# Side-chain swaps in a minibinder against ribosomal RNA small subunit methyltransferase E

An exposed β-strand poses two chemical problems for a binder. Its backbone needs hydrogen-bond partners in the proper register, and its mixture of nonpolar, polar and charged side chains needs a complementary surface. Such a strand forms the site on this target, ribosomal RNA small subunit methyltransferase E from Desulfovibrionales. All structures and binding effects described here are computed, and none has been measured.

Target sequence: MGRINSFYCPPERWNEPFVLDSGETQHLIKVLRTPLGATVRLFDGQGRDGLFRLISADRKGALLELESVTVHERHQTELVVALGWNKAGRRDWLLEKAVELEVAGLWFWQAGRSQGHVPEQPKDSWQPKLVAAAKQCANPWLPELATLSDLKFLVDASKRYPRRFLLWEAPGEKLIDPVLDLGGQGNVLMVLGPEGGLEKAEAETLISAGFMTRSLGSRILRWETAALLGMGLAFWAKQQLPDKLAQQ

Starting 63-residue minibinder: MRMTIIRRDGRMTVIREDASGRFVYDSEEFLRELYNRFKGNRFMALVMRFVRAYLRMLARERQ

Here is the predicted structure of the unmutated complex.
Amino acid sequence: MGRINSFYCPPERWNEPFVLDSGETQHLIKVLRTPLGATVRLFDGQGRDGLFRLISADRKGALLELESVTVHERHQTELVVALGWNKAGRRDWLLEKAVELEVAGLWFWQAGRSQGHVPEQPKDSWQPKLVAAAKQCANPWLPELATLSDLKFLVDASKRYPRRFLLWEAPGEKLIDPVLDLGGQGNVLMVLGPEGGLEKAEAETLISAGFMTRSLGSRILRWETAALLGMGLAFWAKQQLPDKLAQQ
Amino acid sequence: MRMTIIRRDGRMTVIREDASGRFVYDSEEFLRELYNRFKGNRFMALVMRFVRAYLRMLARERQ
């Protein structure tokens, strides 16, 4: 199979005439050196991808002709992970893994023990990292990015999620069950604290807001490891059919 | 589930793929058998925006 290169075409540009923006055009021309007439893949980050033929390319843009489009249905259980902000964390790596593991949203929130202050809005540099990851793994969905300036905003945002989990280590805490907690129907919001952990008052506020507490196991996990494991468990669970899981 | 809309030689083909299999429709079969049955469905609404766009492009090409 010949390699088909992917390019991001945001939803607002997903219409005739199909023209890539300047950044994607430069990538197509200078980095990939895509010949005229070649087939390329476009995706919009919202569940559409398609095969296109390169008609022309110059410094003003790359003009493409649509050959086919695929519309992908959103899974009936999607995960959003809300991570307590850590200035020094490996955020770029987590952005990449959120795309690979089909996470629907990756939010950062200001916790009391956060290192540094969460930005008022997602940085412009984050979206290109999601796009690059989606090209590599052919995911037509980009996670929703959000920054939440305090716990109150997180609680407010959580109200639209029927299943809410706080990953928190407390004595006797129930281990997360991927099948029962993360499988089946209904979107999931999973909250983790910053590297320094949650304050007890923060955990109590989340519990009062309907979050169920769960453990990832008996070992203390780094911020990045806990986030990755949560994403991975949900990714695995969403691939299971309810009847198959019930039979086991 | 996913739906692929293909335009070739003035024709539109819709391919539906889900747990029950892979099914191929021309535009008339799609409209008569799937759209009307499921037209309250949010996923089908998204699919129909692309089907309508293709049908409009097809009409222009015949002029």

In the starting model, binder residues Met1, Met3, Ile5 and Arg7 pair through their backbones with target Glu73, Val71, Val69 and Glu67, respectively. The binder's second helix adds side-chain contacts from Leu46, Val47 and Phe50, as does Phe43 in the preceding loop. Each step is made on, and compared with, the baseline, meaning the best design so far.

## Step 1: Thr4 to Met and Tyr54 to Ile

Swapping Thr4 to Met and Tyr54 to Ile is predicted to be severely damaging. Thr4, on the binder's first strand, hydrogen-bonds to target Thr70, whereas Tyr54 in the second helix has no consistent target contact. The variant cannot be placed reliably on the target. Loss of the threonine hydroxyl is a plausible cause, but either swap could be responsible.

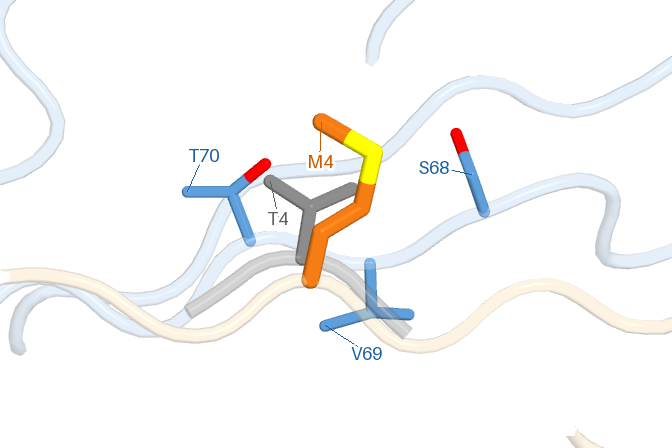
Thr4 to Met beside target Ser68, Val69 and Thr70, with the old side chain gray, the new one orange and target residues blue. Here and below, any dashes link polar atoms that lie close in one sampled model; a bond that most other predictions lack is treated as absent in the text.

## Step 2: Phe43 to Tyr

The Phe43 to Tyr variant scores far below the baseline. The loop phenylalanine rests against target Val71, His72 and Glu73, and with tyrosine the model finds no dependable binding arrangement. The added hydroxyl may make the side chain too long for this spot, although the contacts do not establish that.

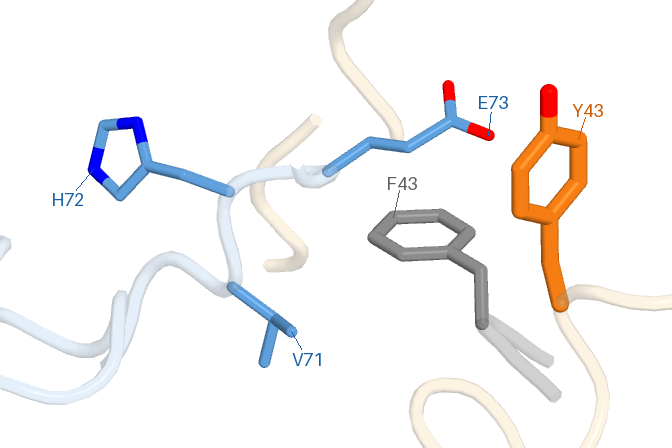
Phe43 to Tyr, overlaid on the earlier design's pose, with target Val71, His72 and Glu73.

## Step 3: Ile5 to Arg

Changing Ile5 to Arg is expected to reduce affinity sharply. Ile5 meets target Val69 with both backbone and side chain, while the arginine variant's placement is uncertain. A long, charged residue probably suits this nonpolar neighborhood poorly. The starting design remains the baseline.

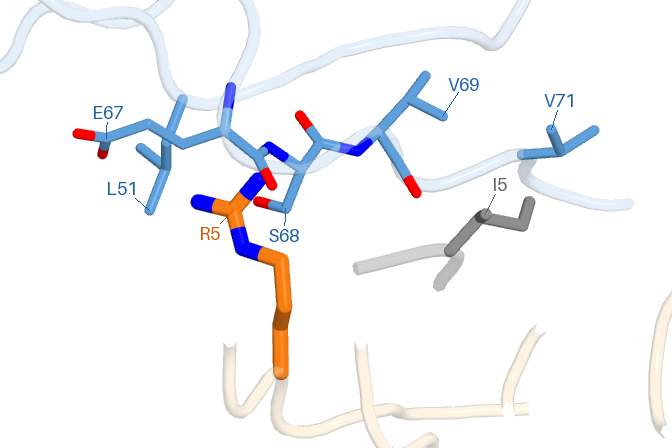
Ile5 to Arg, overlaid on the earlier design's pose, near target Leu51, Glu67, Val69 and Val71.

## Step 4: Ile5 to Val

With Ile5 to Val, the modelled interface improves, and the variant becomes the baseline. Valine, one carbon smaller and likewise well suited to strands, keeps the backbone bond to target Val69 but gives up side-chain contact with it in this model.

The binder also shifts. Its Met44, Leu46 and Phe50 gain contacts with target Val71, Arg48 and Leu66, respectively, while its Ile6 leaves target Ser68 and its Phe43 leaves Val71 and His72. The benefit may come from the smaller side chain letting the helix settle differently.

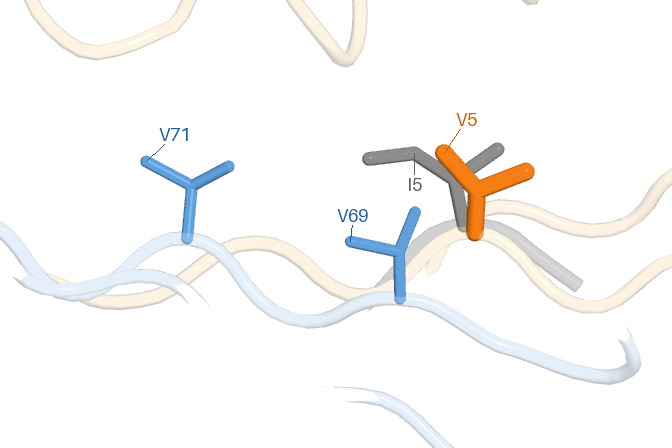
Ile5 to Val beside target Val69 and Val71.

## Step 5: Val5 to Tyr and Phe50 to Tyr

The combination of Val5 to Tyr and Phe50 to Tyr is far inferior by the score. Tyr5 retains the backbone bond to target Val69 and reaches target Leu66, which binder residue 50 touches before and after the swap. Lost contacts therefore do not explain the result. Two bulky, hydroxyl-bearing rings may crowd the same nonpolar patch.

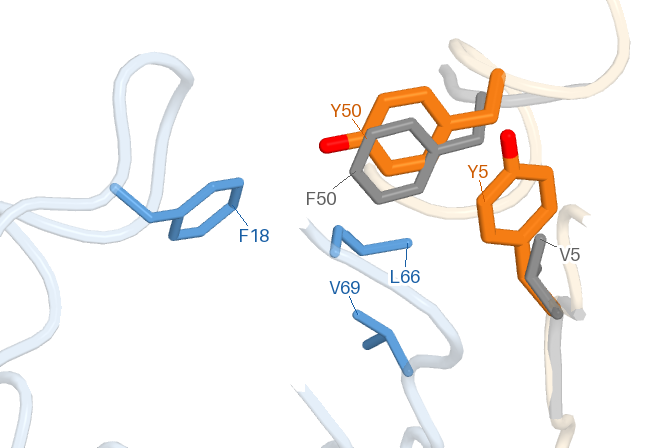
Val5 to Tyr and Phe50 to Tyr with target Phe18, Leu66 and Val69.

## Step 6: Leu46 to Phe and Phe50 to Leu

Together, Leu46 to Phe and Phe50 to Leu are expected to enhance affinity, and both are carried forward. Leu46 lies against target Trp14 and Arg48, and Phe46 extends this coverage to Phe18 and Val69. One helical turn away, Leu50 only grazes target Leu66 and Val69.

The ring appears more useful at position 46, where it can meet aromatic and aliphatic surfaces, although this step does not separate the swaps. The gain comes even though binder Thr4 loses its packing against target Thr70 and binder Arg49 approaches the similarly charged target Arg48.

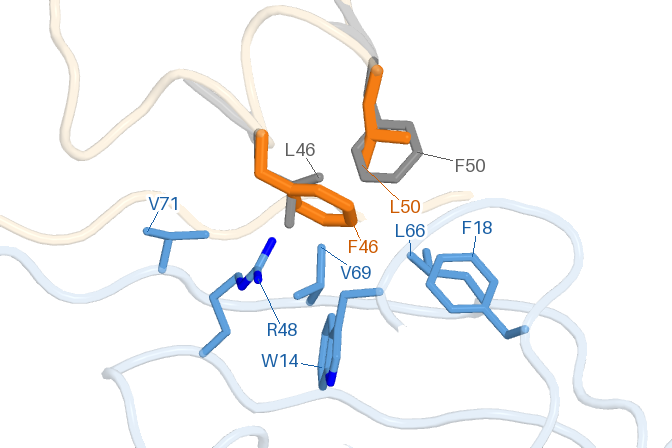
Leu46 to Phe and Phe50 to Leu among target Trp14, Phe18, Arg48, Leu66, Val69 and Val71.

## Step 7: Arg7 to Trp and Ala19 to Leu

The modelled interface deteriorates with Arg7 to Trp and Ala19 to Leu. In the baseline, Arg7 forms a salt bridge with target Glu16 and leans on target Leu66. Tryptophan keeps only the backbone bond to Glu67. Leu19, in a binder loop, gains contact with target Pro242, while binder Met1 loses a hydrogen bond to Glu73. Removing the arginine's side-chain interactions may account for the decline, but Leu19 could contribute.

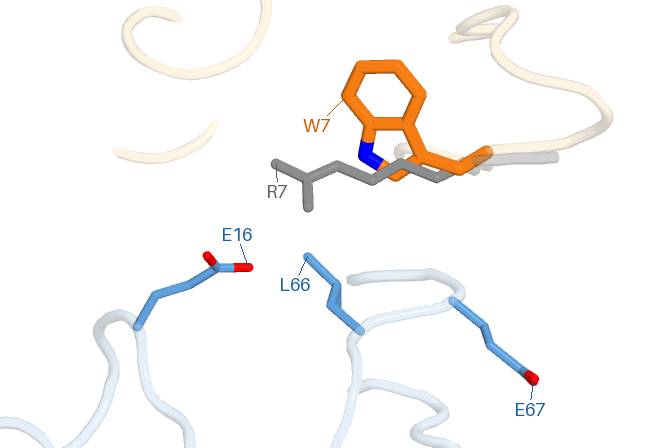
Arg7 to Trp with target Glu16, Leu66 and Glu67.

## Step 8: Ala19 to Pro

Ala19 to Pro is predicted to be tolerated, with no clear gain, so alanine stays. Neither residue holds a steady contact with the target in this comparison, and the loop apparently accommodates proline's restricted backbone.

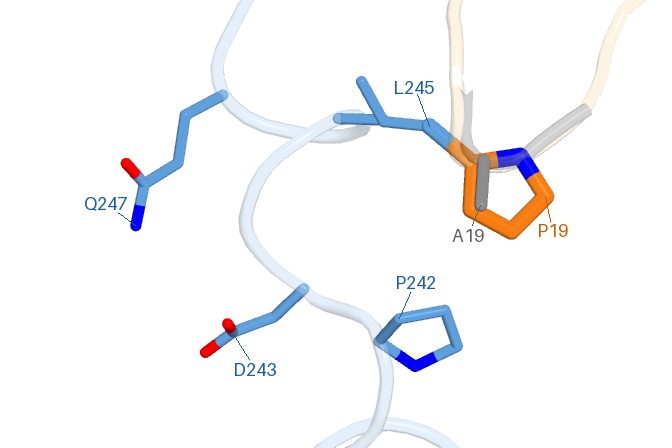
Ala19 to Pro with target Pro242, Asp243, Leu245 and Gln247.

## Step 9: Phe30 to Ala and Phe43 to Asp

Pairing Phe30 to Ala with Phe43 to Asp is predicted to be advantageous, and both enter the baseline. Position 30, in the first helix, has no persistent target contact with either residue. Asp43 touches target Glu73, as phenylalanine does, but brings two negative charges close together. These contacts do not explain the gain, and neither swap can be credited alone. An aromatic ring at position 43 is evidently dispensable in this background.

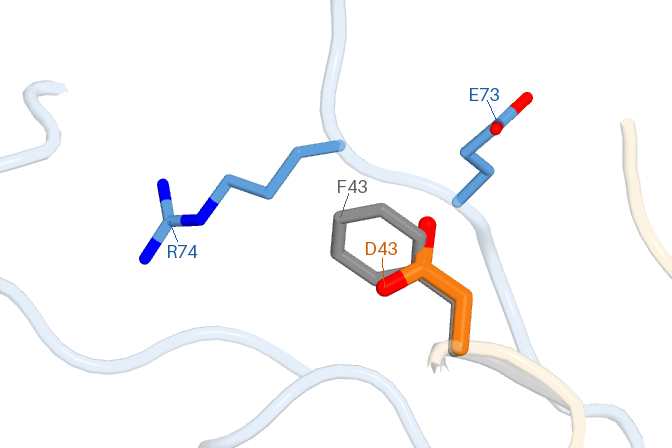
Phe43 to Asp beside target Glu73 and Arg74.

## Step 10: Arg2 to Lys and Val24 to Ile

A variant with Arg2 to Lys and Val24 to Ile scores about level with the baseline and is not retained. Lysine, also long and basic, reproduces arginine's contacts with target Thr70 and His72. Position 24, on the third strand, does not steadily engage the target in either form.

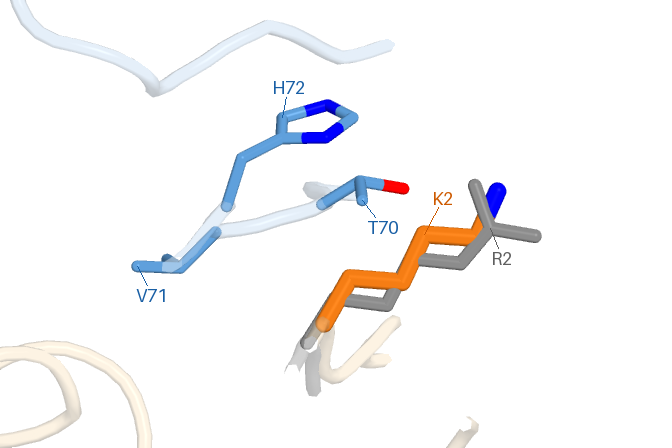
Arg2 to Lys with target Thr70, Val71 and His72.

## Step 11: Met3 to Leu and Phe46 to Leu

Affinity is expected to fall steeply with Met3 to Leu and Phe46 to Leu. Leu3 preserves the backbone bond to target Val71, but Leu46 loses target Trp14 and Val69 and keeps only Arg48. With leucine also at position 50, neither helix position now offers a ring to this patch. That probably drives the decline, although an effect of Leu3 cannot be excluded.

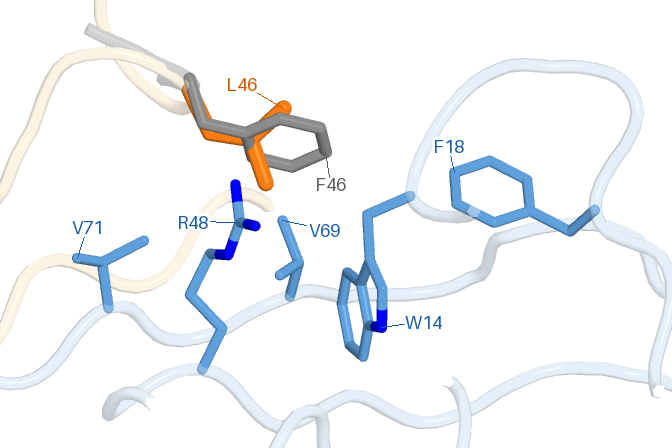
Phe46 to Leu among target Trp14, Phe18, Arg48, Val69 and Val71.

## Step 12: Thr4 to Tyr and Arg7 to Lys

Introducing Thr4 to Tyr and Arg7 to Lys gives a design that scores far below the baseline. Lys7 maintains arginine's interactions with target Glu16, Leu66 and Glu67. Tyr4 lies against target Thr70 without threonine's hydrogen bond. As in step 1, this points to position 4, where a short, branched side chain can both favor the strand and present a hydroxyl, but neither step isolates it.

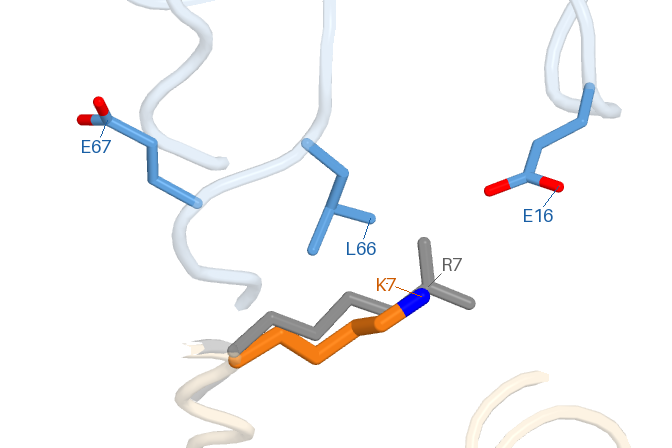
Arg7 to Lys with target Glu16, Leu66 and Glu67.

## Step 13: Arg7 to Lys and Leu50 to Met

Arg7 to Lys with Leu50 to Met is predicted to be roughly neutral, and the baseline stands. Here Lys7 keeps its contacts with target Leu66 and Glu67 but lacks the Glu16 salt bridge. Met50 settles against target Val69, and binder Phe46 gains contact with Val71. These changes may offset one another, or each may be minor. The tolerance of lysine adds to the suspicion that Tyr4 causes the decline in step 12.

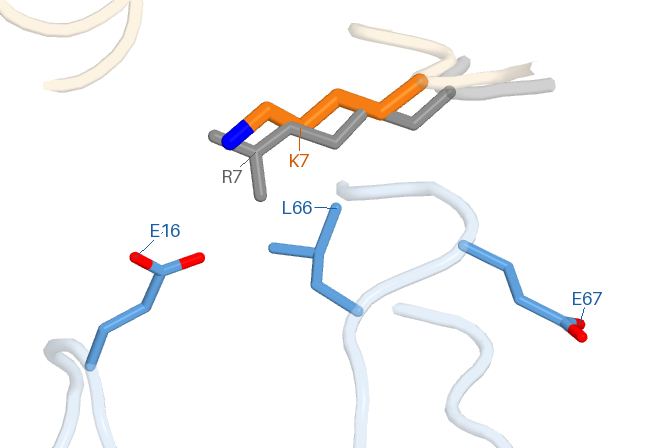
Arg7 to Lys near target Glu16, Leu66 and Glu67.

## Step 14: Val5 to Glu and Ala19 to Tyr

With Val5 to Glu and Ala19 to Tyr, the modelled interface deteriorates greatly. In the current baseline, the Val5 side chain touches target Val69, whereas glutamate keeps only the backbone bond. Binder Arg7 also loses its hold on target Glu16 and Leu66, although Phe46 gains Val71. Residue 19 trades contact with target Ala246 for Gln248. Charge at a nonpolar position is the likelier cause, consistent with step 3, but Tyr19 may share responsibility.

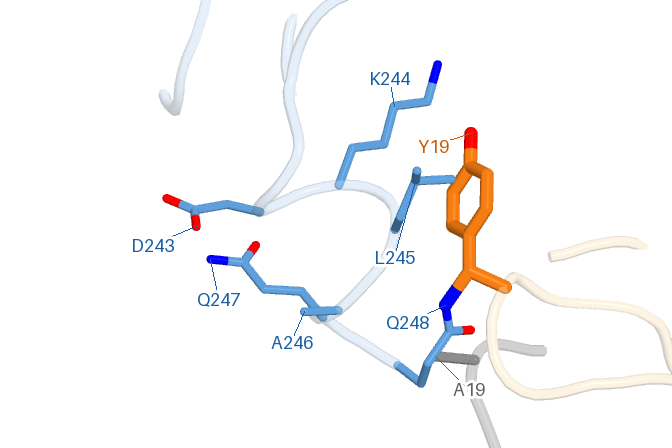
Ala19 to Tyr beside target residues Asp243 through Gln248.

## Step 15: Arg2 to Lys and Phe23 to Tyr

Combining Arg2 to Lys with Phe23 to Tyr leaves the score essentially unchanged, and neither is kept. Lys2 again preserves the contacts with target Thr70 and His72. On the third strand, neither Phe23 nor Tyr23 makes lasting contact with the target.

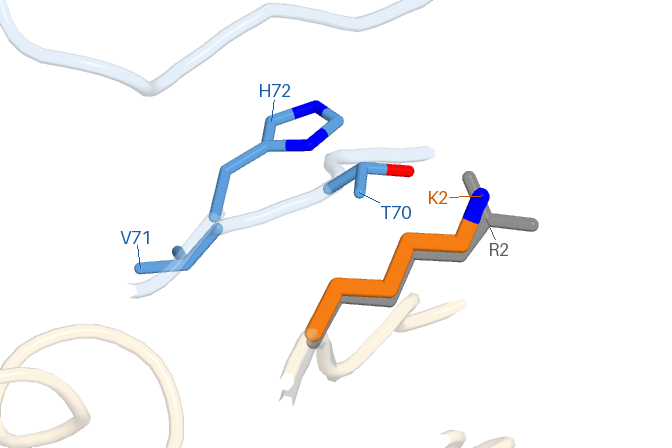
Arg2 to Lys alongside target Thr70, Val71 and His72.

## The resulting design

The best design of the series is that of step 9: MRMTVIRRDGRMTVIREDASGRFVYDSEEALRELYNRFKGNRDMAFVMRLVRAYLRMLARERQ

It carries Ile5 to Val, Phe30 to Ala, Phe43 to Asp, Leu46 to Phe and Phe50 to Leu. It is far superior to the start by the score, and its interface is predicted with confidence.

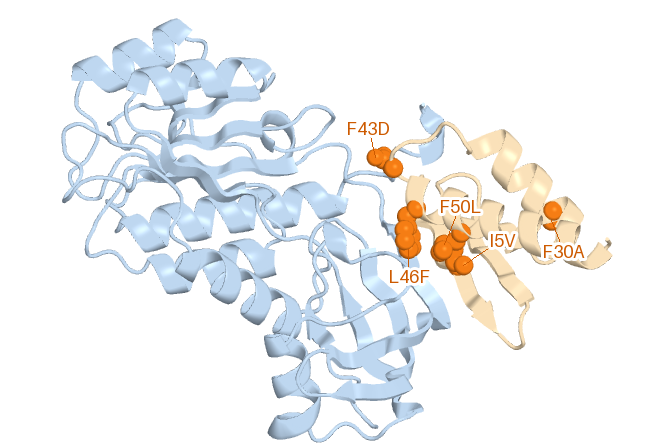
The final complex, with the target pale blue, the binder pale orange and side chains that differ from the start as orange spheres.

## What the target wants from a binder

The predictions favor backbone pairing between binder positions 1, 3, 5 and 7 and target Glu73, Val71, Val69 and Glu67. Along this strand they favor a small, branched, nonpolar residue at position 5, with valine ahead of isoleucine. The paired swaps suggest keeping threonine at position 4 to bond with target Thr70, and a long, basic side chain at position 7 near target Glu16 and Leu66. Arginine and lysine both serve at position 2.

On the second helix, the models prefer phenylalanine at position 46, against target Trp14, Arg48 and Val69, combined with leucine or methionine at position 50. Binder Met44 and Val47 cover target Val71, though neither is varied here. Asp43 is favored together with Ala30, for reasons the contacts leave open.

The predictions argue against arginine at position 5 and tyrosine at position 43, each tested alone in the starting design. Less directly, they disfavor glutamate or tyrosine at position 5, large replacements for Thr4, tryptophan at position 7, and leaving both positions 46 and 50 without an aromatic ring.